The target is a DUF5615 domain-containing protein from Flavobacterium, and the binder is a 69-residue miniprotein.

Target sequence: MKFLCDVHIPIKLSKHISNKGFECIHINTILEKWLTTDDAIAKFSDLNDFLLITKDFDFKNSFLINKSPKKLLKINLGNISNTQLIEIFDQYISEIETVNKNHNLFMIEIDSHFIRVTSYP

Starting binder sequence: HLIKLKRKVEVPEDIKKPFHRLETELYLDPDTGNYVVIIRGENIKTGRRAEQRTTIFPDGSQEMIFRYL

Predicted starting complex, target first:
Amino acid sequence: MKFLCDVHIPIKLSKHISNKGFECIHINTILEKWLTTDDAIAKFSDLNDFLLITKDFDFKNSFLINKSPKKLLKINLGNISNTQLIEIFDQYISEIETVNKNHNLFMIEIDSHFIRVTSYP
Amino acid sequence: HLIKLKRKVEVPEDIKKPFHRLETELYLDPDTGNYVVIIRGENIKTGRRAEQRTTIFPDGSQEMIFRYL
């Protein structure tokens, strides 16, 4: 599976995901300036079958209203260290992979004590 | 008020694989038509218990909550 990290996601997390053997791109490493709006990012993510990682409520709203981005992972952890974020991501990576294997239209929300998955057929 | 159903729940192998001592429950909410599937297990490597609660809506959409206990 492939990950796309938006601007607010730490570079350290994207490097960690890459080191685990996943394709992972951070939006800040893409030289194309046209990827500056939420719509452009969501379309790019959908065309390339990324799981978009964000903290941004606007992507959640777009998922619920427009069903795009079609694969969304929203971080709902507030102010935590990069180390804590990486540990929580690792805690749930197996469940994230299972969701991606079984669904084509989904949002995963990572909270402090659980994950919530919304999926559509 | 949820109605507990006695039907066996098949747990997919990729969900089972990191867990053992699986327990399953199936419920129907007659007011909404929602099914609720609860799967509990113990992570083989860490010994931690986990719970997955899945609500299946009549339109086929789903909400799942997964947590370690």

The structures and binding outcomes described here all come from a structure prediction model; none has been measured in a laboratory.

## Positions 6 and 9

The first variant is p.Lys6Arg/p.Val9Lys. Both residues sit in a loop near the start of the binder, and neither holds a steady contact with the target. Lys6 keeps its positive charge as arginine, while Val9 trades a small greasy side chain for a charged one.

Predicted affinity decreases sharply, and the starting binder remains the working design. The model no longer settles on a trustworthy placement of the binder, so there are no new contacts to interpret. Since neither original residue touches the target steadily, the interface doesn't explain the loss. The charge placed at position 9 may disturb the binder itself, but the pair was not separated.

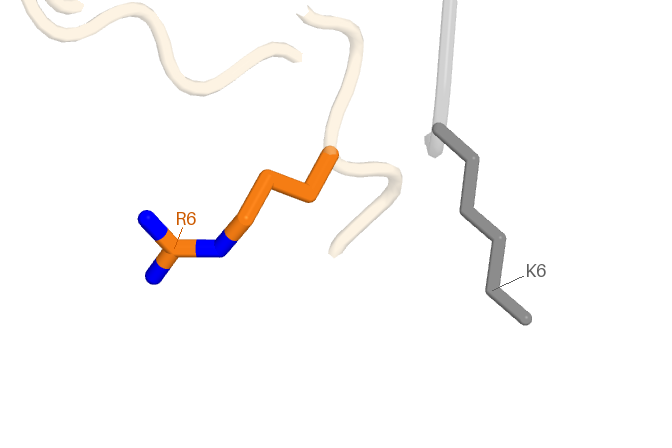
Close-up of p.Lys6Arg, with the old side chain in gray and the new one in orange; no target residue, which would be blue, is close enough to be drawn. Dashes in these pictures mark polar contacts in a single prediction; the text goes by what most predictions agree on, which may be fewer bonds.

## Positions 19 and 62

Next comes p.Phe19Leu/p.Gln62Met. Phe19, in a loop, only grazes the target's Glu95. Gln62 lies in the binder's fourth and last strand, where its backbone hydrogen-bonds with the backbone of the target's Ser119.

This variant also shows a large drop in predicted affinity, and it is set aside. Again the predicted placement is too uncertain to read contacts from. Methionine has a backbone too, so the hydrogen bond to Ser119 is not ruled out by the replacement itself. What position 62 does lose is a polar side chain, which may matter, though the change at Phe19 could also contribute.

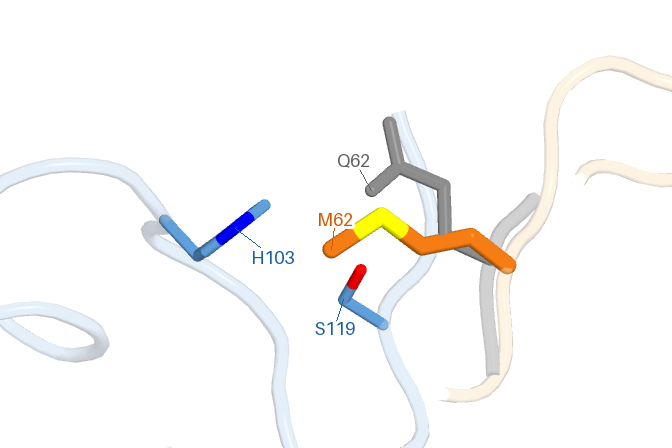
Close-up of p.Gln62Met, with the target's His103 and Ser119 drawn.

## Positions 66 and 67

The variant p.Phe66Met/p.Arg67Leu changes two neighbors in the last strand. Phe66 packs against the target's Tyr92, Glu95 and Ile115, and its backbone pairs with that of Ile115. Arg67 packs against the target's Phe114.

Predicted affinity decreases plainly, so both original residues stay. Met66 keeps the backbone pairing and still rests on Glu95 and Ile115, but it loses Tyr92. Leu67 still packs on Phe114. Nearby, the binder's Tyr68 gains a hydrogen bond to Glu95 and gives up its packing on Gln91. Losing an aromatic ring beside Tyr92 is a plausible part of the cost, but the two replacements can't be told apart here.

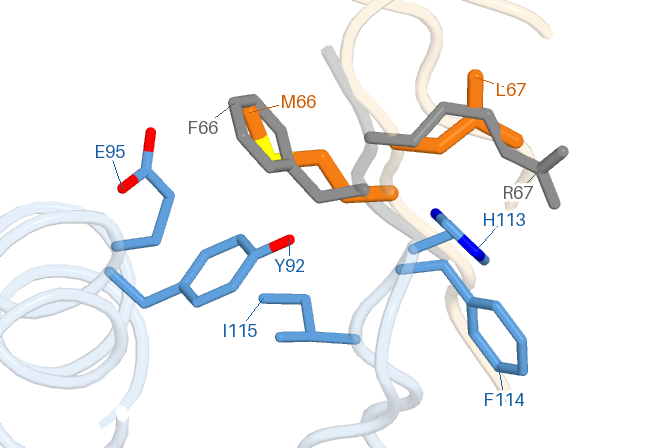
Close-up of p.Phe66Met/p.Arg67Leu, with the target's Tyr92, Glu95, His113, Phe114 and Ile115 drawn.

## Position 48

A single replacement follows: p.Arg48Ile. Arg48 is in the binder's third strand and makes only slight contact with the target's Gln91. Isoleucine removes both the charge and much of the reach.

The result is a plain decrease in predicted affinity, and Arg48 is kept. Ile48 has no steady contact with the target. The binder's Tyr68 now uses its side chain to hydrogen-bond to the backbone of Gln91, while Asp14, in the binder's first helix, loses its salt bridge with the target's Lys101. The new bond evidently doesn't make up for the losses, and the missing positive charge at position 48 may be one of them.

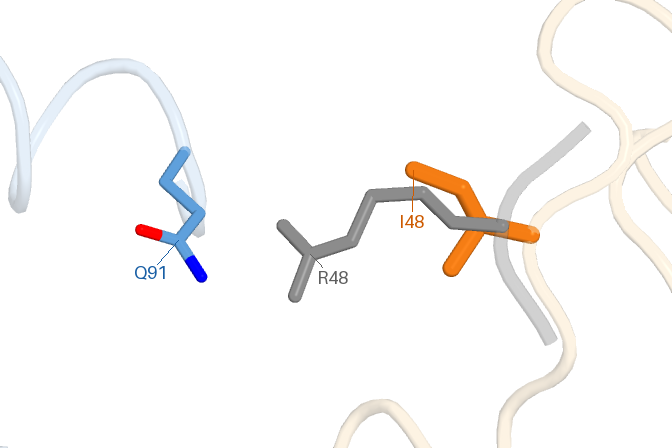
Close-up of p.Arg48Ile, with the target's Gln91 drawn.

## Positions 15 and 34

In p.Ile15Pro/p.Asn34Arg, the first change falls in helix 1, where Ile15 lightly touches the target's Thr98. The second falls in strand 2, where Asn34 has no steady contact.

Predicted affinity drops a long way, and the working design does not change. Neither new residue finds a steady contact, and the salt bridge between the binder's Asp14 and the target's Lys101 disappears. Proline is a poor fit for most helix interiors, so it may disturb the helix that carries Asp14. That remains an inference, because Asn34 changes at the same time.

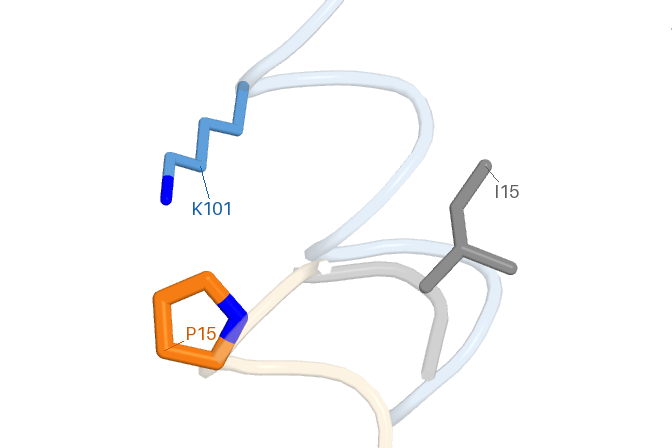
Close-up of p.Ile15Pro, with the old binder laid onto the new pose and the target's Lys101 drawn.

## Tryptophan at position 66

The variant p.Phe66Trp changes only this residue, swapping one aromatic side chain for a larger one. As before, Phe66 starts out packed on the target's Tyr92, Glu95 and Ile115, with its backbone paired to Ile115.

The model predicts much weaker binding, and phenylalanine stays in place. Trp66 retains the backbone pairing and the packing on Glu95 and Ile115, but not the contact with Tyr92. Elsewhere, the binder's Asp14 comes to pack on Thr98. Aromatic character alone is evidently not enough, and the extra bulk of tryptophan may be the problem.

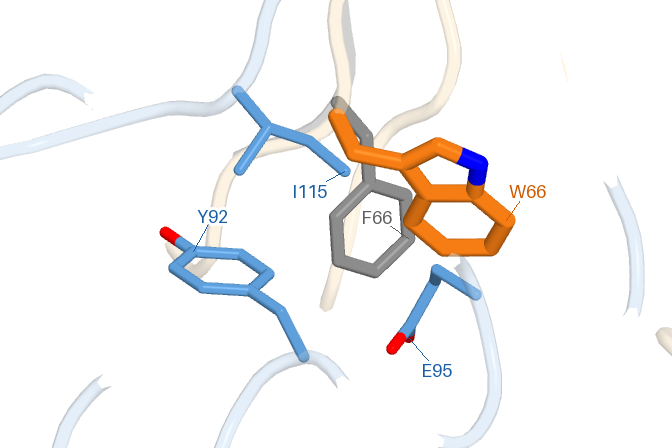
Close-up of p.Phe66Trp, with the target's Tyr92, Glu95 and Ile115 drawn.

## Positions 59 and 66

Here the variant is p.Asp59Asn/p.Phe66Asn. Asp59 sits in the loop before the last strand and brushes the target's Pro121. Phe66 has the same three packing partners and backbone pairing as before.

Predicted affinity falls steeply, leaving the working design as it was. No dependable placement emerges, so the new contacts are unknown. Asparagine at 66 is small and polar where a large nonpolar ring had been, which likely suits the packing against Tyr92 and Ile115 poorly. The loss of charge at Asp59 may also play a part.

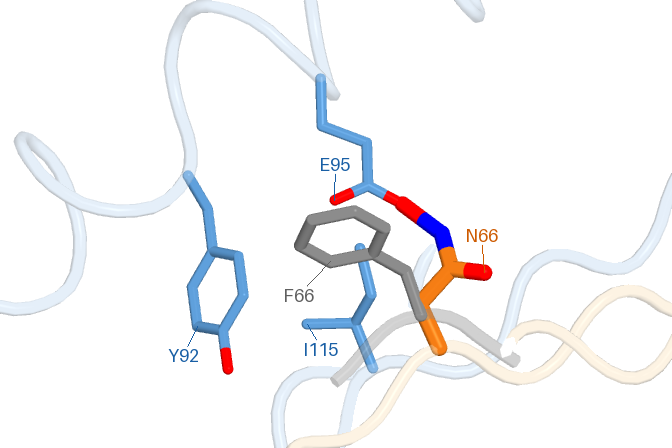
Close-up of p.Phe66Asn, with the target's Tyr92, Glu95 and Ile115 drawn.

## Alanine at position 62

The replacement p.Gln62Ala tests this strand position alone. Gln62's listed contact is the backbone hydrogen bond with the target's Ser119, and alanine cuts the side chain back to a single methyl group.

Predicted affinity decreases greatly, and Gln62 remains. The model is unsure where this variant sits, so its contacts can't be compared. Alanine could in principle make the same backbone bond, so the listed contact doesn't account for the result. The likelier inference is that glutamine's polar side chain contributes something the contacts don't capture.

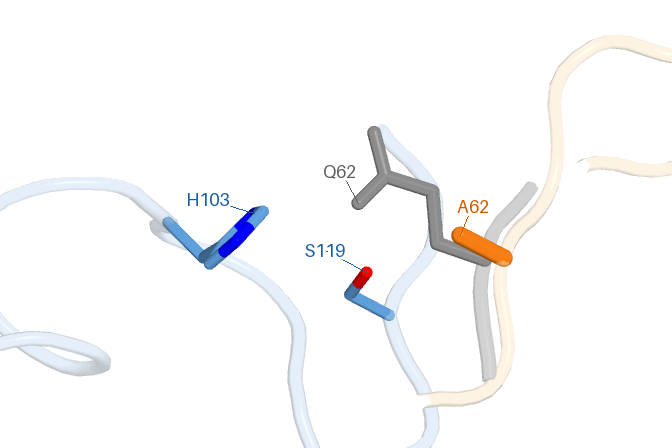
Close-up of p.Gln62Ala, with the target's His103 and Ser119 drawn.

## Phenylalanine at position 64

With p.Met64Phe, attention moves to the middle of the last strand. Met64 packs on the target's Val117 and pairs with it through the backbone. Phenylalanine is also nonpolar, but it is bulkier and more rigid.

A marked loss of predicted affinity follows, and methionine is retained. Phe64 keeps both interactions with Val117 and even adds packing on Val99. More contact does not mean a better prediction here; the rigid ring may simply fit this spot less well than a flexible methionine.

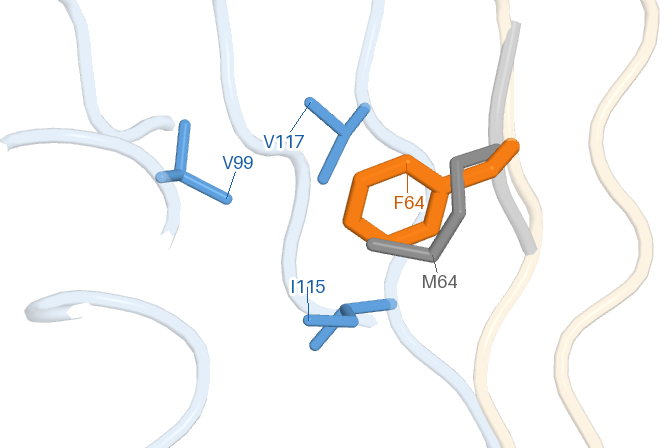
Close-up of p.Met64Phe, with the target's Val99, Ile115 and Val117 drawn.

## Positions 64 and 66 together

The variant p.Met64Glu/p.Phe66Ile alters two residues on the last strand. Met64 packs on and pairs with the target's Val117; Phe66 packs on Tyr92, Glu95 and Ile115 and pairs with Ile115.

Predicted affinity is far lower, so neither replacement is carried forward. The binder's position is not predicted with confidence. Glutamate puts a negative charge beside a valine, and isoleucine removes the ring at 66. Either could hurt, and this variant can't say which does more.

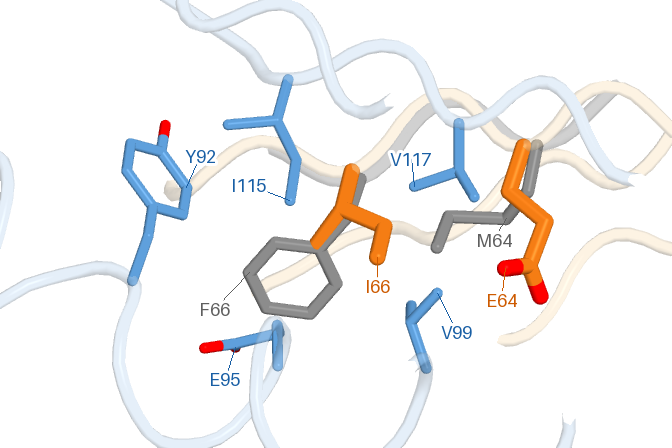
Close-up of p.Met64Glu/p.Phe66Ile, with the target's Tyr92, Glu95, Val99, Ile115 and Val117 drawn.

## Positions 51 and 52

Now p.Glu51Leu/p.Gln52Arg changes two adjacent residues in strand 3. Neither Glu51 nor Gln52 has a steady contact with the target. Together the replacements remove a negative charge and add a positive one.

Predicted affinity increases plainly, and this variant becomes the working design. Leu51 still has no steady contact, while Arg52 makes a faint one with the target's Glu95. Opposite charges make that approach reasonable, and it may help, but the contact is slight and Leu51 may contribute as well.

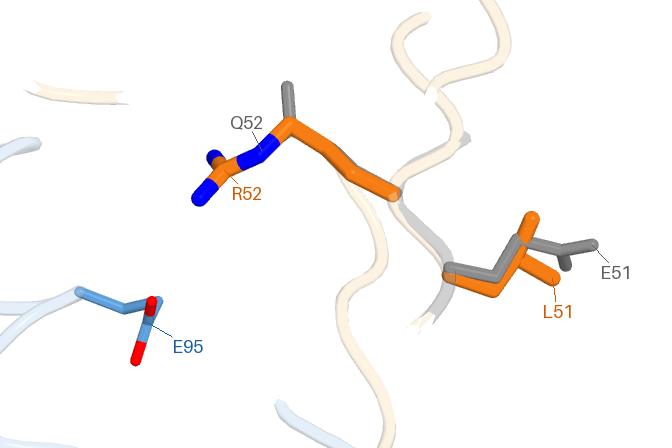
Close-up of p.Glu51Leu/p.Gln52Arg, with the target's Glu95 drawn.

## Positions 19 and 61

Built on the new working design, p.Phe19Val/p.Ser61Asn combines a loop change with one at the start of the last strand. Phe19 grazes the target's Glu95, and Ser61 packs on Tyr120.

Predicted affinity decreases strongly, and the pair is dropped. Oddly, the local contacts survive: Val19 still grazes Glu95, and Asn61 still packs on Tyr120. Tyr68 even gains a side-chain hydrogen bond to the backbone of Gln91. The contacts therefore don't explain the drop, nor do they show which replacement is responsible.

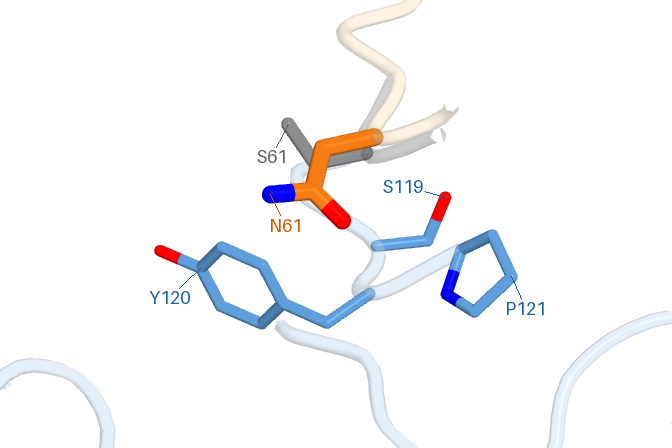
Close-up of p.Ser61Asn, with the target's Ser119, Tyr120 and Pro121 drawn.

## Position 65

The variant p.Ile65Phe replaces a branched nonpolar residue in the last strand with an aromatic one. Ile65 packs on the target's Phe114 and Arg116.

Predicted affinity goes down plainly, and isoleucine stays. Phe65 packs on the same two target residues, so the contact list gives no reason. The larger ring may fit less comfortably in the same space.

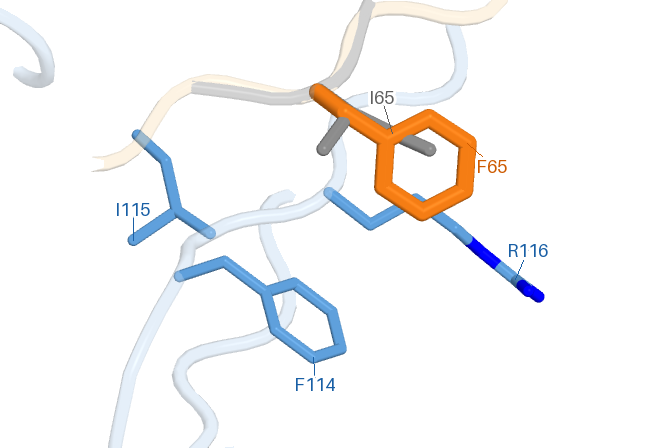
Close-up of p.Ile65Phe, with the target's Phe114, Ile115 and Arg116 drawn.

## Tryptophan at position 66, revisited

The replacement p.Phe66Trp returns, this time in the design carrying Leu51 and Arg52. Phe66 still packs on the target's Tyr92, Glu95 and Ile115 and pairs with Ile115.

Once more, predicted affinity decreases by a large margin, and Phe66 is kept. This time Trp66 holds on to Tyr92 and Ile115, along with the backbone pairing, but loses Glu95. Asp14 again packs on Thr98. Because Tyr92 is retained here, losing that contact can't be the general explanation; tryptophan's larger size fits both results better.

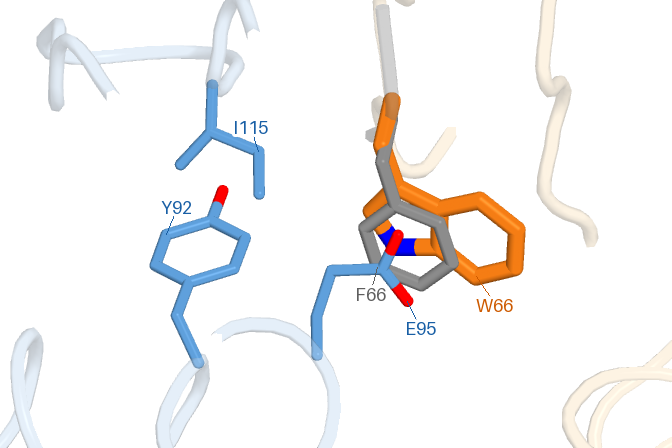
Close-up of p.Phe66Trp in the later working design, with the target's Tyr92, Glu95 and Ile115 drawn.

## Positions 59 and 64

In p.Asp59Ile/p.Met64Ala, a charged loop residue becomes nonpolar and a strand methionine is trimmed. Asp59 brushes the target's Pro121, while Met64 packs on and pairs with Val117.

Predicted affinity falls heavily, and the variant is rejected. The binder also settles into a different pose. Ile59 now packs on His113 and Phe114 and forms a backbone hydrogen bond with His113, while Ala64 has no steady contact. Alanine offers little nonpolar surface for Val117, which may weaken the original arrangement, although Ile59 could equally favor the shift.

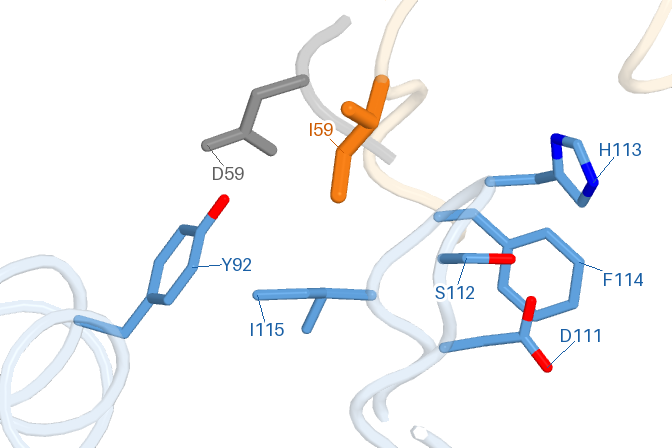
Close-up of p.Asp59Ile, with the old binder laid onto the new pose and the target's Tyr92, Asp111, Ser112, His113, Phe114 and Ile115 drawn.

## Position 18

The variant p.Pro18Arg changes a residue at the end of helix 1. Pro18 has only marginal contact with the target's Ser94 and Glu95. Arginine is longer, flexible and positively charged.

Predicted affinity increases plainly, and Arg18 joins the working design. It packs on Ser94, forms a salt bridge with Glu95 and hydrogen-bonds to Thr98. The binder's Asp14 also comes to pack on Thr98. The likely reason is charge: a positive side chain now meets the target's negative Glu95.

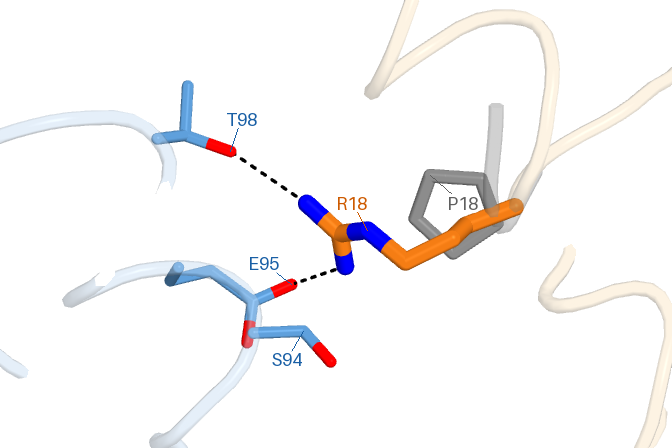
Close-up of p.Pro18Arg, with the target's Ser94, Glu95 and Thr98 drawn.

## Positions 24 and 63

With p.Thr24Val/p.Glu63Asp, the first change lies in strand 1, away from any steady target contact. The second is in the last strand, where Glu63 packs on the target's Arg116 and forms a salt bridge with it.

Predicted affinity is essentially unchanged, so the working design stays as it is. Asp63 keeps the salt bridge but not the packing, as might be expected of a shorter side chain with the same charge. Val24 makes no steady contact. Keeping the negative charge opposite Arg116 may be what preserves the prediction.

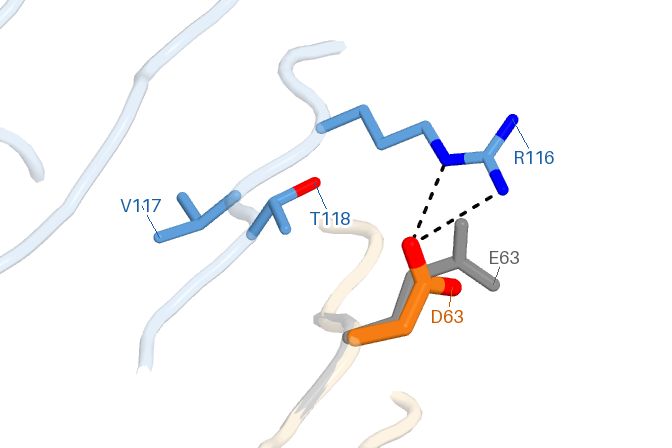
Close-up of p.Glu63Asp, with the target's Arg116, Val117 and Thr118 drawn.

## Arginine at position 64

The variant p.Met64Arg puts a long, charged side chain where Met64 packs on and pairs with the target's Val117.

Predicted affinity decreases severely, and methionine remains. Arg64 still packs on Val117 and keeps the backbone pairing, but the binder's Arg18 loses its hydrogen bond to Thr98. Reach is therefore not the issue; a positive charge next to nonpolar Val117 is the more likely one.

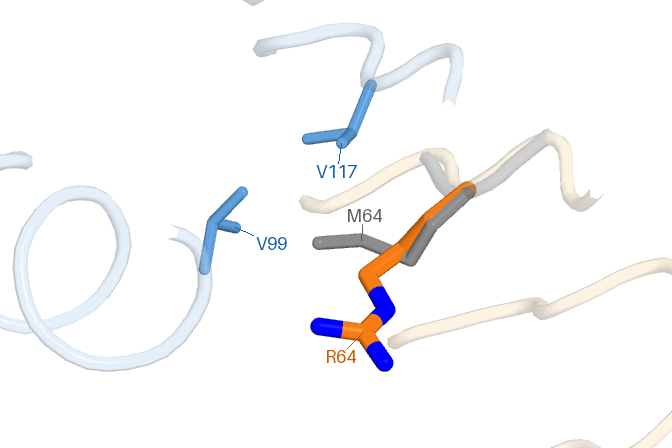
Close-up of p.Met64Arg, with the target's Val99 and Val117 drawn.

## Position 52

Finally, p.Arg52Ile changes a strand 3 residue that, in the current working design, has no steady contact with the target. Isoleucine removes its positive charge.

Predicted affinity decreases plainly, and Arg52 is kept. Ile52 has no steady contact either, so the contacts don't explain the difference. A longer-range benefit from arginine's charge is possible, but unproven.

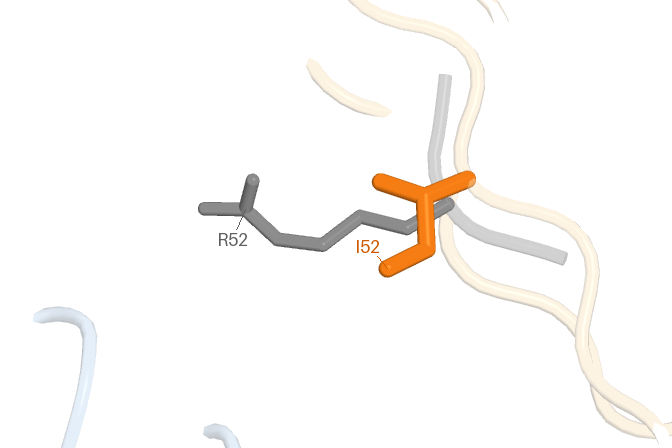
Close-up of p.Arg52Ile; no target residue is close enough to be drawn.

## The resulting design

The best design overall is the one carrying p.Pro18Arg/p.Glu51Leu/p.Gln52Arg. Its predicted affinity is much higher than the starting binder's, and its interface is modelled with confidence.

Final binder sequence: HLIKLKRKVEVPEDIKKRFHRLETELYLDPDTGNYVVIIRGENIKTGRRALRRTTIFPDGSQEMIFRYL

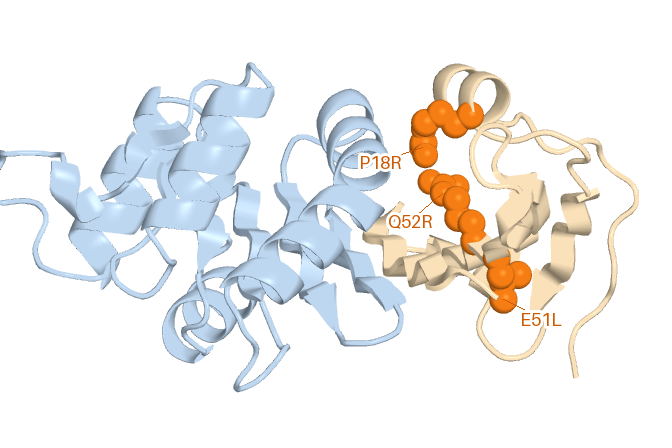
The whole final complex, with the target in pale blue, the binder in pale orange and the side chains that differ from the start shown as orange spheres.

## What this target wants from a binder

The predictions favor a binder whose last strand, positions 61 to 68, lies along the target's strand from Phe114 to Tyr120, with helix 1 reaching the target's helical residues Ser94, Glu95 and Thr98.

Position 66 favors phenylalanine. Tryptophan fails twice on its own, while methionine, isoleucine and asparagine all do worse in combinations. Position 64 favors methionine: phenylalanine and arginine each lose heavily alone, and glutamate and alanine fall in pairs. A flexible, uncharged, nonpolar side chain of middling size seems to suit Val117. Position 65 favors isoleucine over phenylalanine.

Position 62 favors glutamine, even though its listed contact is through the backbone; alanine alone is costly. At position 63, a negative charge facing Arg116 looks useful, and aspartate appears tolerable, though it was tried only alongside another change.

Around Glu95, positive charge is the clearest opportunity. Arginine at position 18 is favored on its own evidence. Arginine at 52 beats isoleucine, and arginine at 48 does too, though neither has a firm contact to explain it. The share owed to Leu51 is unknown.

The predictions advise against adding bulk or charge in the middle of the last strand, and against judging a replacement by its contacts alone. Several variants keep their contacts, or gain some, and still lose predicted affinity. The losses involving positions 6, 9, 15, 19, 34, 59 and 61 come from paired changes, so they call for caution at those sites rather than firm rules.